User: The target is a bacterial Holliday junction resolvase, a RusA-like endonuclease.

Target sequence: MGHAAVLTHEIRAVIPGHPLTKGSMKCVGRRGRVAHVLLESDDSGAKARWRAFIADSTRRGWPAGQQAVKGQPLGADITFTLDRPKSHYGTGRNAGKVKAAYTAAFPVGHDTGDVDKLLRLVLDALQDGDVIPDDCAVVDTLARKRYVDATSAEPDVLGHPGVVIRLYPIEVPAP

Starting minibinder: QEIPLSEEDQEKNRELAEEYYKKAEELLEEAKGKKDYRKIRYLKNMIDYIKENPVNPFKQKYPR

Modelled complex:
């Protein structure tokens, strides 16, 4: 027997899906604007489904014996990769290519979600999946929003929407 | 300094990747029917990634 079931490695999880849920923006009778703002009109269910999908994925795929225990300090490094708006892509022979004006763009619009709220959902999902005992165990965290980019130099930016989660133990110095 | 998963964990990851693949294919057919070209693009990229990395939903390495 090696040791108790406790997180000892850095686990990197790649979970596909759309980190942004469709919003529950209410239609207020302005038809043109309504069409563009109803992206999340049923999204209370979408957030729950995304959370449950992450939890199910971690429950099923997380390495056996690498669950964090109560009192264990953790770091979480999480990268959200978001779909690009249509306007980022060219037309004609350049269809499917990101326009030069947008190659360095960051997802700053309200429709890309707040990074802290995206992070909270993931941490809740890790708790639901029994990977962490609760999110207060995370003492260091870094969260990033990015657009899809299959050629990115950043290792956790994906060519498709999804989330990359790195969870790792924080070494506690001996007294 | 990747640490290989156990055979059991590799199999669980393979099964999960297969489920992602099947779901992505279902969504791709729906997106094609709706001519949602942005969704078509990312679903094809996701399928390609899964095909190239069949045990890569989860990996482990020595910590920082």
């Amino acid at each position: 027997m090696g040791h108790a079931a406790v997180l000892t490695h850095e686990i990197r999880a790649v979970i596909p899906g759309h980190p942004l849920t469709k919003g529950s923006m209410k239609c207020v009778g302005r038809r043109g604007r309504v069409a563009h703002v109803l992206l999340e009109s049923d999204d209370s269910g979408a957030k729950a489904r995304w959370r449950a999908f992450i939890a199910d994925s971690t429950r099923r795929g997380w390495p056996a014996g690498q669950q964090a225990v109560k009192g264990q300090p953790l770091g979480a490094d999480i990268t959200f990769t978001l779909d690009r708006p249509k306007s980022h892509y060219g037309t004609g022979r350049n269809a499917g290519k990101v326009k030069a004006a947008y190659t360095a763009a960051f997802p700053v619009g309200h429709d890309t979600g707040d990074v802290d709220k995206l992070l909270r959902l993931v941490l809740d999902a890790l708790q639901d999946g029994d990977v962490i005992p609760d999110d207060c165990a995370v003492v260091d965290t870094l969260a990033r929003k990015r657009y899809v980019d299959a050629t990115s130099a950043e290792p956790d930016v994906l060519g498709h929407p999804g989330v990359v989660i790195r969870l790792y133990p924080i070494e506690v110095p001996a007294p | 300094q990747e640490i290989p998963l156990s055979e059991e964990d590799q199999e669980k990851n393979r099964e999960l990747a297969e489920e992602y693949y099947k779901k992505a294919e279902e969504l791709l057919e729906e997106a094609k029917g709706k001519k949602d070209y942005r969704k078509i693009r990312y679903l094809k990229n996701m399928i390609d990634y899964i095909k190239e990395n069949p045990v890569n939903p989860f990996k482990q390495k020595y910590p920082r």

All structures and binding effects here are computed, not measured.

Up, down or flat: how does N13Y/N45Y affect binding?

Expert: Predicted sharply down. The binder's Asn13 and Asn45 hydrogen-bond to the backbone of target Gly61 and Gly159. With tyrosines, no reliable complex emerges. The rings may be too bulky, though either mutation could be responsible.

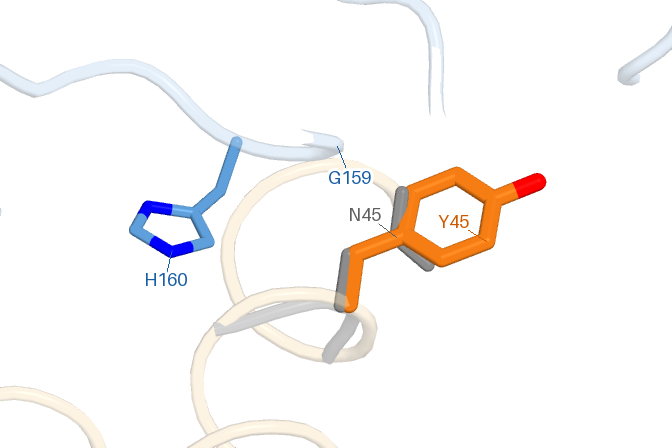
N45Y overlaid on the earlier pose near Gly159 and His160, with the old side chain gray, the new one orange and target residues blue. The close-ups each come from a single predicted structure, whose polar contacts are dashed; the text follows the consensus of the predictions, so the two can differ.

User: Does K12Q/F58P compromise binding?

Expert: Yes, severely, in the prediction. Binder Lys12 only grazes target Arg60, but Phe58, on the binder's strand, nestles among target Ala13, Ser57, Thr58, Gly61 and Trp62. The mutant finds no dependable placement. Proline is the likelier culprit, removing the ring and suiting strands poorly.

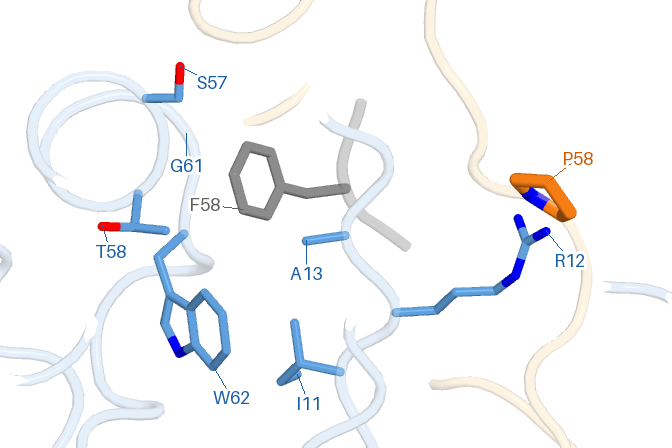
F58P overlaid on the earlier pose near target Ala13, Ser57 and Trp62.

User: Summarise the binding consequence of K59V.

Expert: Essentially unaltered predicted binding, so the starting design stays. Lys59 pairs backbone to backbone with target Arg12, whereas valine only brushes Ile11 and Arg12. Binder Asn13 loses its hydrogen bond, but Arg41 gains polar links to target Asp83 and Tyr89, perhaps compensating.

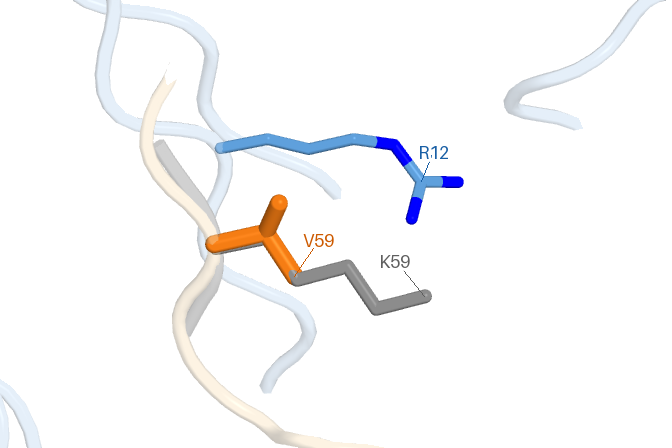
K59V beside target Arg12.

User: Plainly, does L16S help or harm?

Expert: It harms predicted binding badly. Leu16, in the binder's first helix, rests against target Ser57. With serine the binding mode becomes uncertain, suggesting this spot needs nonpolar bulk.

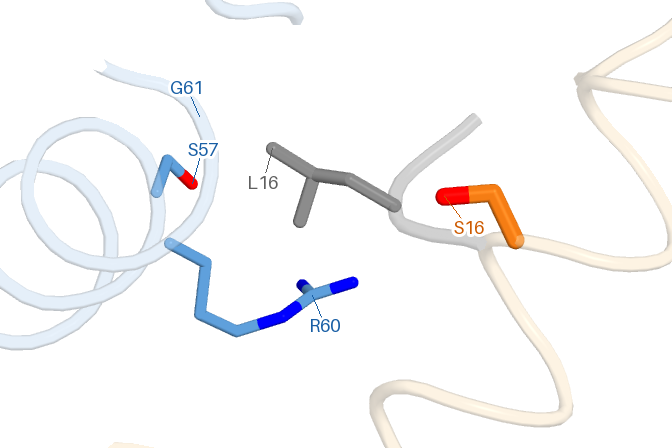
L16S near target Ser57, Arg60 and Gly61.

User: If the binder carried Y42H, would binding get stronger?

Expert: Yes, it is predicted to, making this the running best. Tyr42, in the second helix, leans on target Pro161. Histidine keeps that contact, adds Val148 and hydrogen-bonds to Asp83. The smaller polar ring probably suits this partly charged patch better.

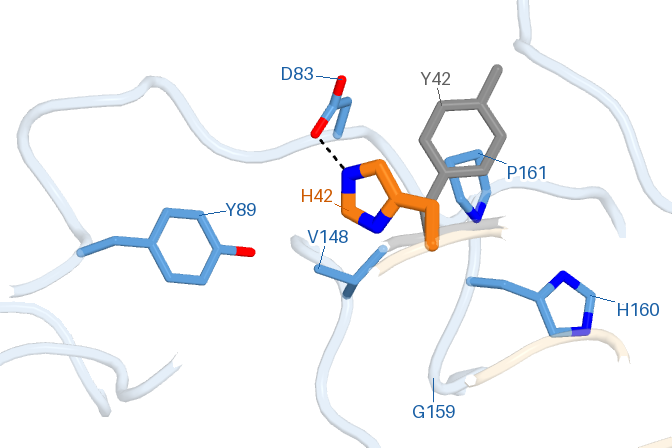
Y42H among target Asp83, Val148 and Pro161.

User: Does F58V send binding up, down or nowhere?

Expert: Far down from the running best, by prediction. Valine leaves phenylalanine's pocket and touches only target Pro63, while the binder's second helix loses contacts with Asp83 and Gly159. Valine seems too short to anchor here.

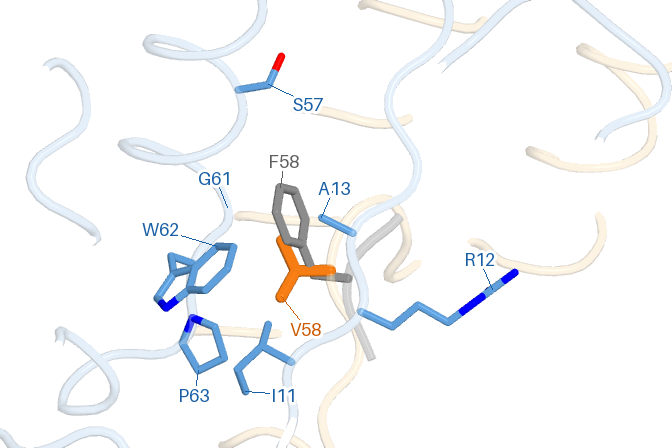
F58V near target Ala13, Trp62 and Pro63.

User: Tell me if Y20W/F58I compromises binding.

Expert: Yes, predicted binding weakens. Trp20, in the first helix, keeps tyrosine's contacts with target Pro16 and Phe53 but loses its hydrogen bond to Ser57. Ile58 reaches target Ala13, Gly61 and Trp62 but misses Ser57 and Thr58. Either loss could matter.

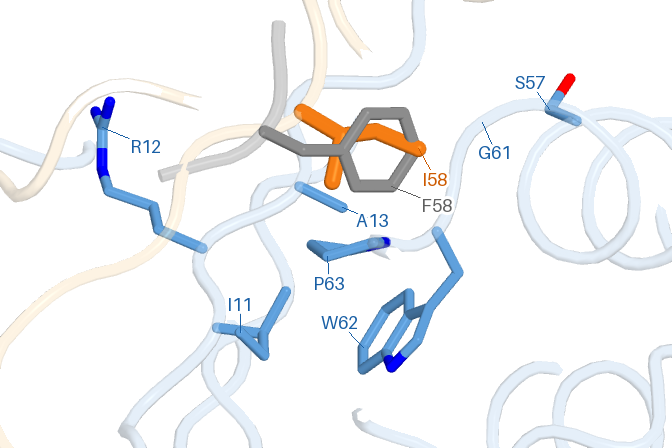
F58I near target Ala13, Ser57 and Trp62.

User: How would you summarise L5T?

Expert: Greatly reduced predicted binding. Leu5, in the binder's opening loop, lies against target Pro63, while threonine makes no lasting contact. Leucine's longer, greasier side chain probably covers the proline ring better.

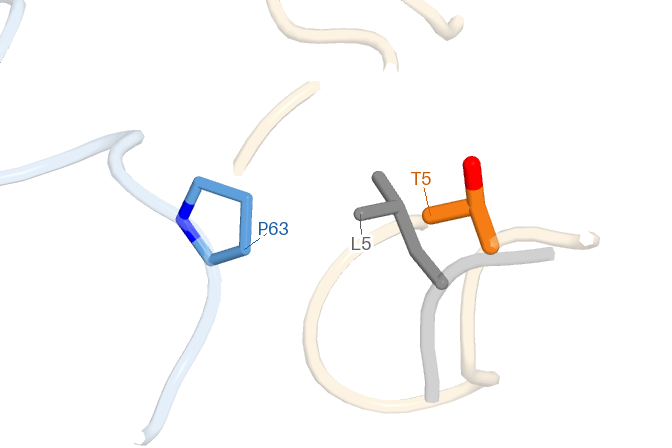
L5T beside target Pro63.

User: Does F58I alone help or harm?

Expert: It harms, the predictions say. Isoleucine picks up target Pro63 but again misses Ser57 and Thr58, apparently filling the pocket only partly. This mutation could account for the Y20W/F58I decline by itself.

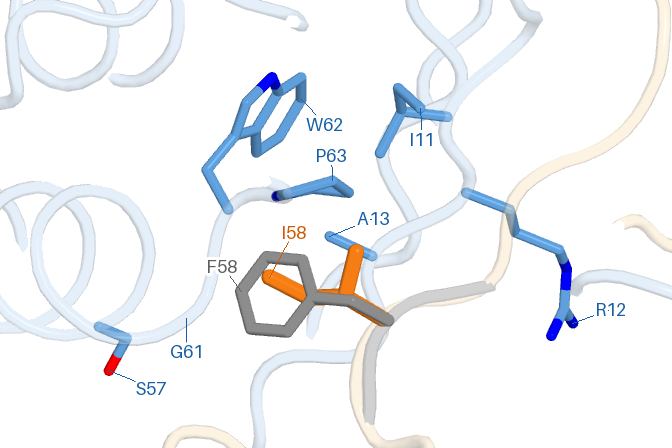
F58I near target Ser57, Trp62 and Pro63.

User: Would L5K/Y20R make binding stronger?

Expert: No, it is expected to weaken drastically, with no credible bound arrangement. Binder Leu5 covers target Pro63, and Tyr20 covers Pro16 and Phe53. Charged replacements probably suit these nonpolar surfaces poorly, though their effects can't be separated.

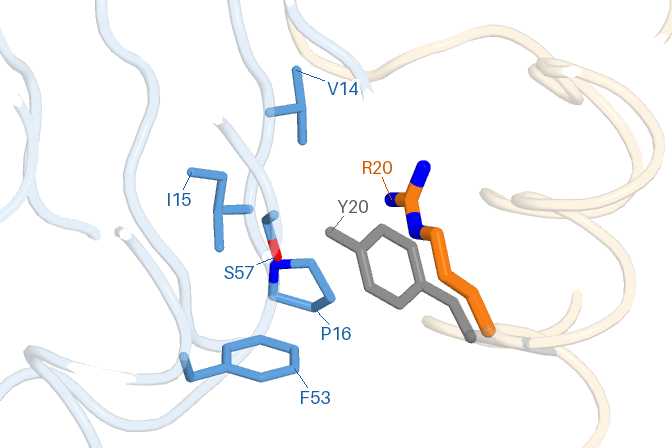
Y20R overlaid on the earlier pose near target Pro16, Phe53 and Ser57.

User: Up, down or flat for D9N/E19F?

Expert: Steeply down, as modelled. In the first helix, Asn9 preserves aspartate's contacts with target Pro63 and Ala64. Phe19 trades glutamate's salt bridge to target Arg60 for contact with Phe53 and Arg60, and binder Leu16 slips off Ser57. That makes E19F the stronger suspect, without isolating it.

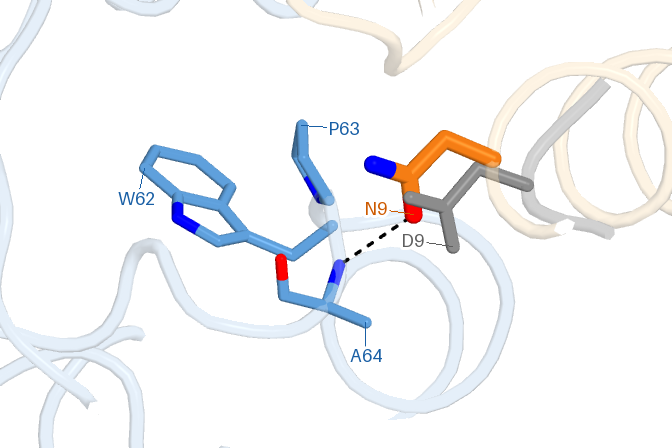
D9N beside target Trp62, Pro63 and Ala64.

User: Is binding compromised by H42N?

Expert: No, predicted binding is intact but no better, so His42 stays. Asparagine keeps the hydrogen bond to target Asp83 and the Pro161 contact, while losing Val148. A compact polar side chain seems sufficient.

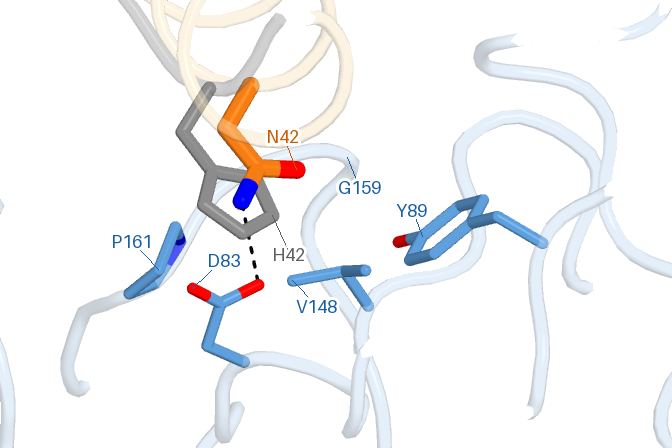
H42N among target Asp83, Val148 and Pro161.

User: Sum up the effect of F58D.

Expert: Much weaker computed binding, with no trustworthy complex. Aspartate offers a short, charged group where phenylalanine meets target Ala13 and Trp62, and burying that charge is probably costly.

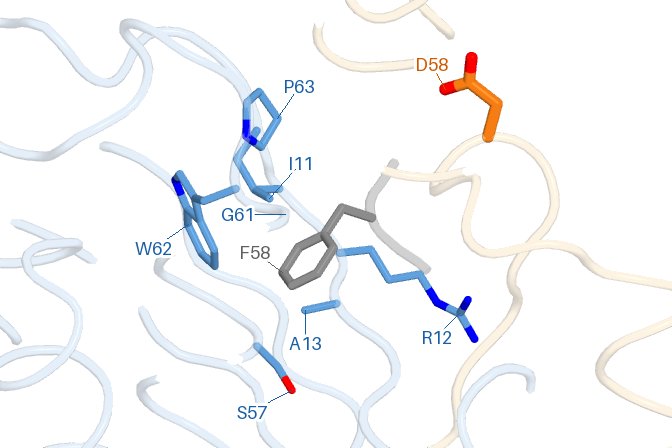
F58D overlaid on the earlier pose near target Ala13, Gly61 and Trp62.

User: Is E19Y/F58W a help or a harm?

Expert: A large predicted harm. Trp58 retains phenylalanine's contacts and adds target Ile15. Tyr19 touches target Phe53 and Arg60 and hydrogen-bonds to Asp56, but forfeits the salt bridge, and binder Leu16 again leaves Ser57. That disruption or crowding by tryptophan may outweigh the additions.

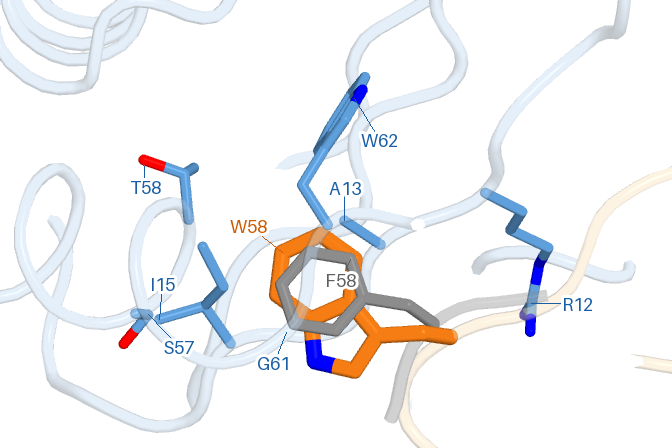
F58W among target Ala13, Ile15, Thr58 and Trp62.

User: With Q60G, would binding strengthen?

Expert: No, the prediction is far weaker. Gln60, on the binder's strand, hydrogen-bonds to target His9 and lies against Pro63. Glycine merely skims target Glu10 and Ile11, and its flexibility may also loosen the strand.

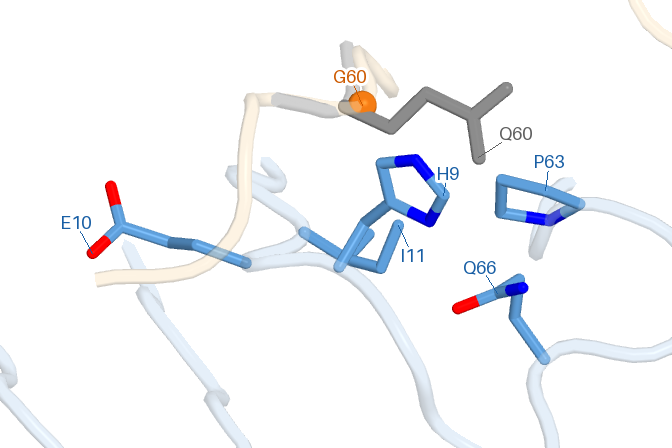
Q60G near target His9, Glu10 and Pro63.

User: Which way does R64K move binding, if at all?

Expert: Down, computationally. The binder's terminal Arg64 forms salt bridges with target Glu10 and Asp77 and touches Tyr168. Lysine holds no stable contact despite its matching charge, so arginine's broad, flat guanidinium group probably matters.

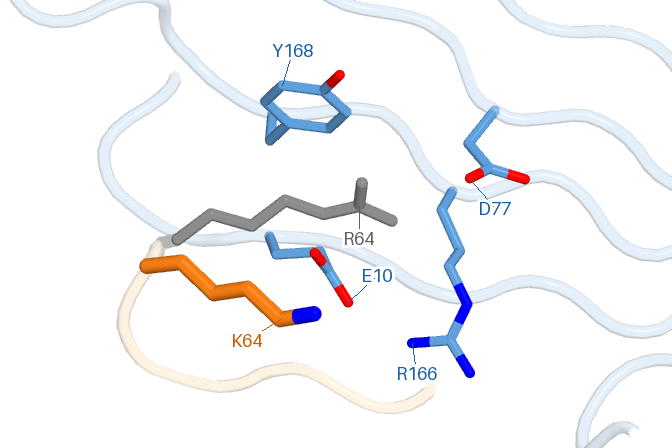
R64K near target Glu10, Asp77 and Tyr168.

User: Does K23A/P57L compromise binding?

Expert: It doesn't; predicted binding strengthens, and both mutations join Y42H in the running best. In the first helix, Lys23 has no persistent partner, but Ala23 meets target Val34 and Ala35. Binder Leu27 and Met46 now reach target Leu38, and Glu30 pairs with Arg31, although His42 loses its Asp83 hydrogen bond. Leu57, just before the strand, keeps proline's backbone bond to target Val14. Alanine may let this target segment approach, but neither mutation is tested alone.

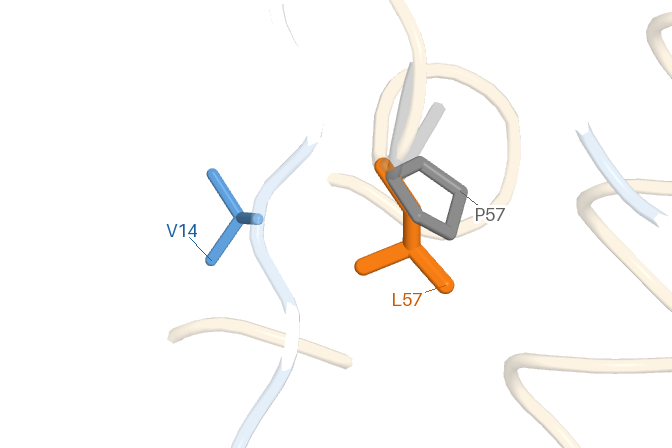
P57L beside target Val14.

User: What is the binding consequence of Y62P?

Expert: Enhanced predicted binding, making this the running best. Tyrosine and proline alike only graze target Glu10, so contacts don't explain the gain. Proline might stiffen the binder's tail.

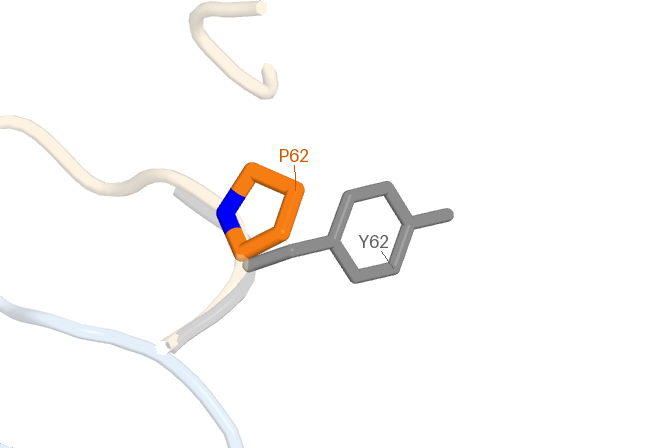
Y62P, with no target residue close enough to be drawn.

User: Which design is best overall, and what does this target want?

Expert: The K23A/Y42H/P57L/Y62P mutant, predicted to bind far better than the starting design.

Final sequence: QEIPLSEEDQEKNRELAEEYYKAAEELLEEAKGKKDYRKIRHLKNMIDYIKENPVNLFKQKPPR

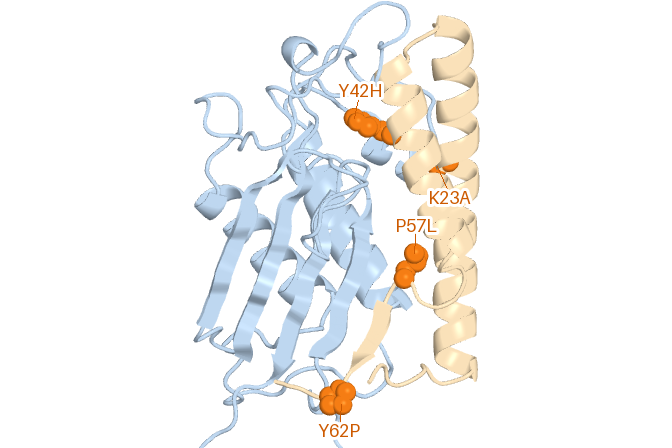
The final complex, with the target pale blue, the binder pale orange and mutated side chains as orange spheres.

The predictions favor a binder strand paired with target residues 10 to 14, anchored by Phe58 beside target Trp62, Gln60 at His9 and Arg64 at Glu10 and Asp77. They also favor leucines at binder positions 5 and 16, covering target Pro63 and Ser57, and a compact polar residue at 42.

With less certainty, because the evidence comes from paired mutations, they favor small Ala23 facing target Val34 and Ala35, Leu57 alongside it in the design, aromatic Tyr20 over Pro16 and Phe53, Glu19 opposite Arg60, and Asn13 and Asn45 bonding to the target backbone. Proline suits binder position 62, and 59 tolerates valine.

They argue against shrinking or charging position 58, replacing either leucine anchor with a small polar residue, stripping Gln60's side chain, or treating lysine as equivalent to Arg64.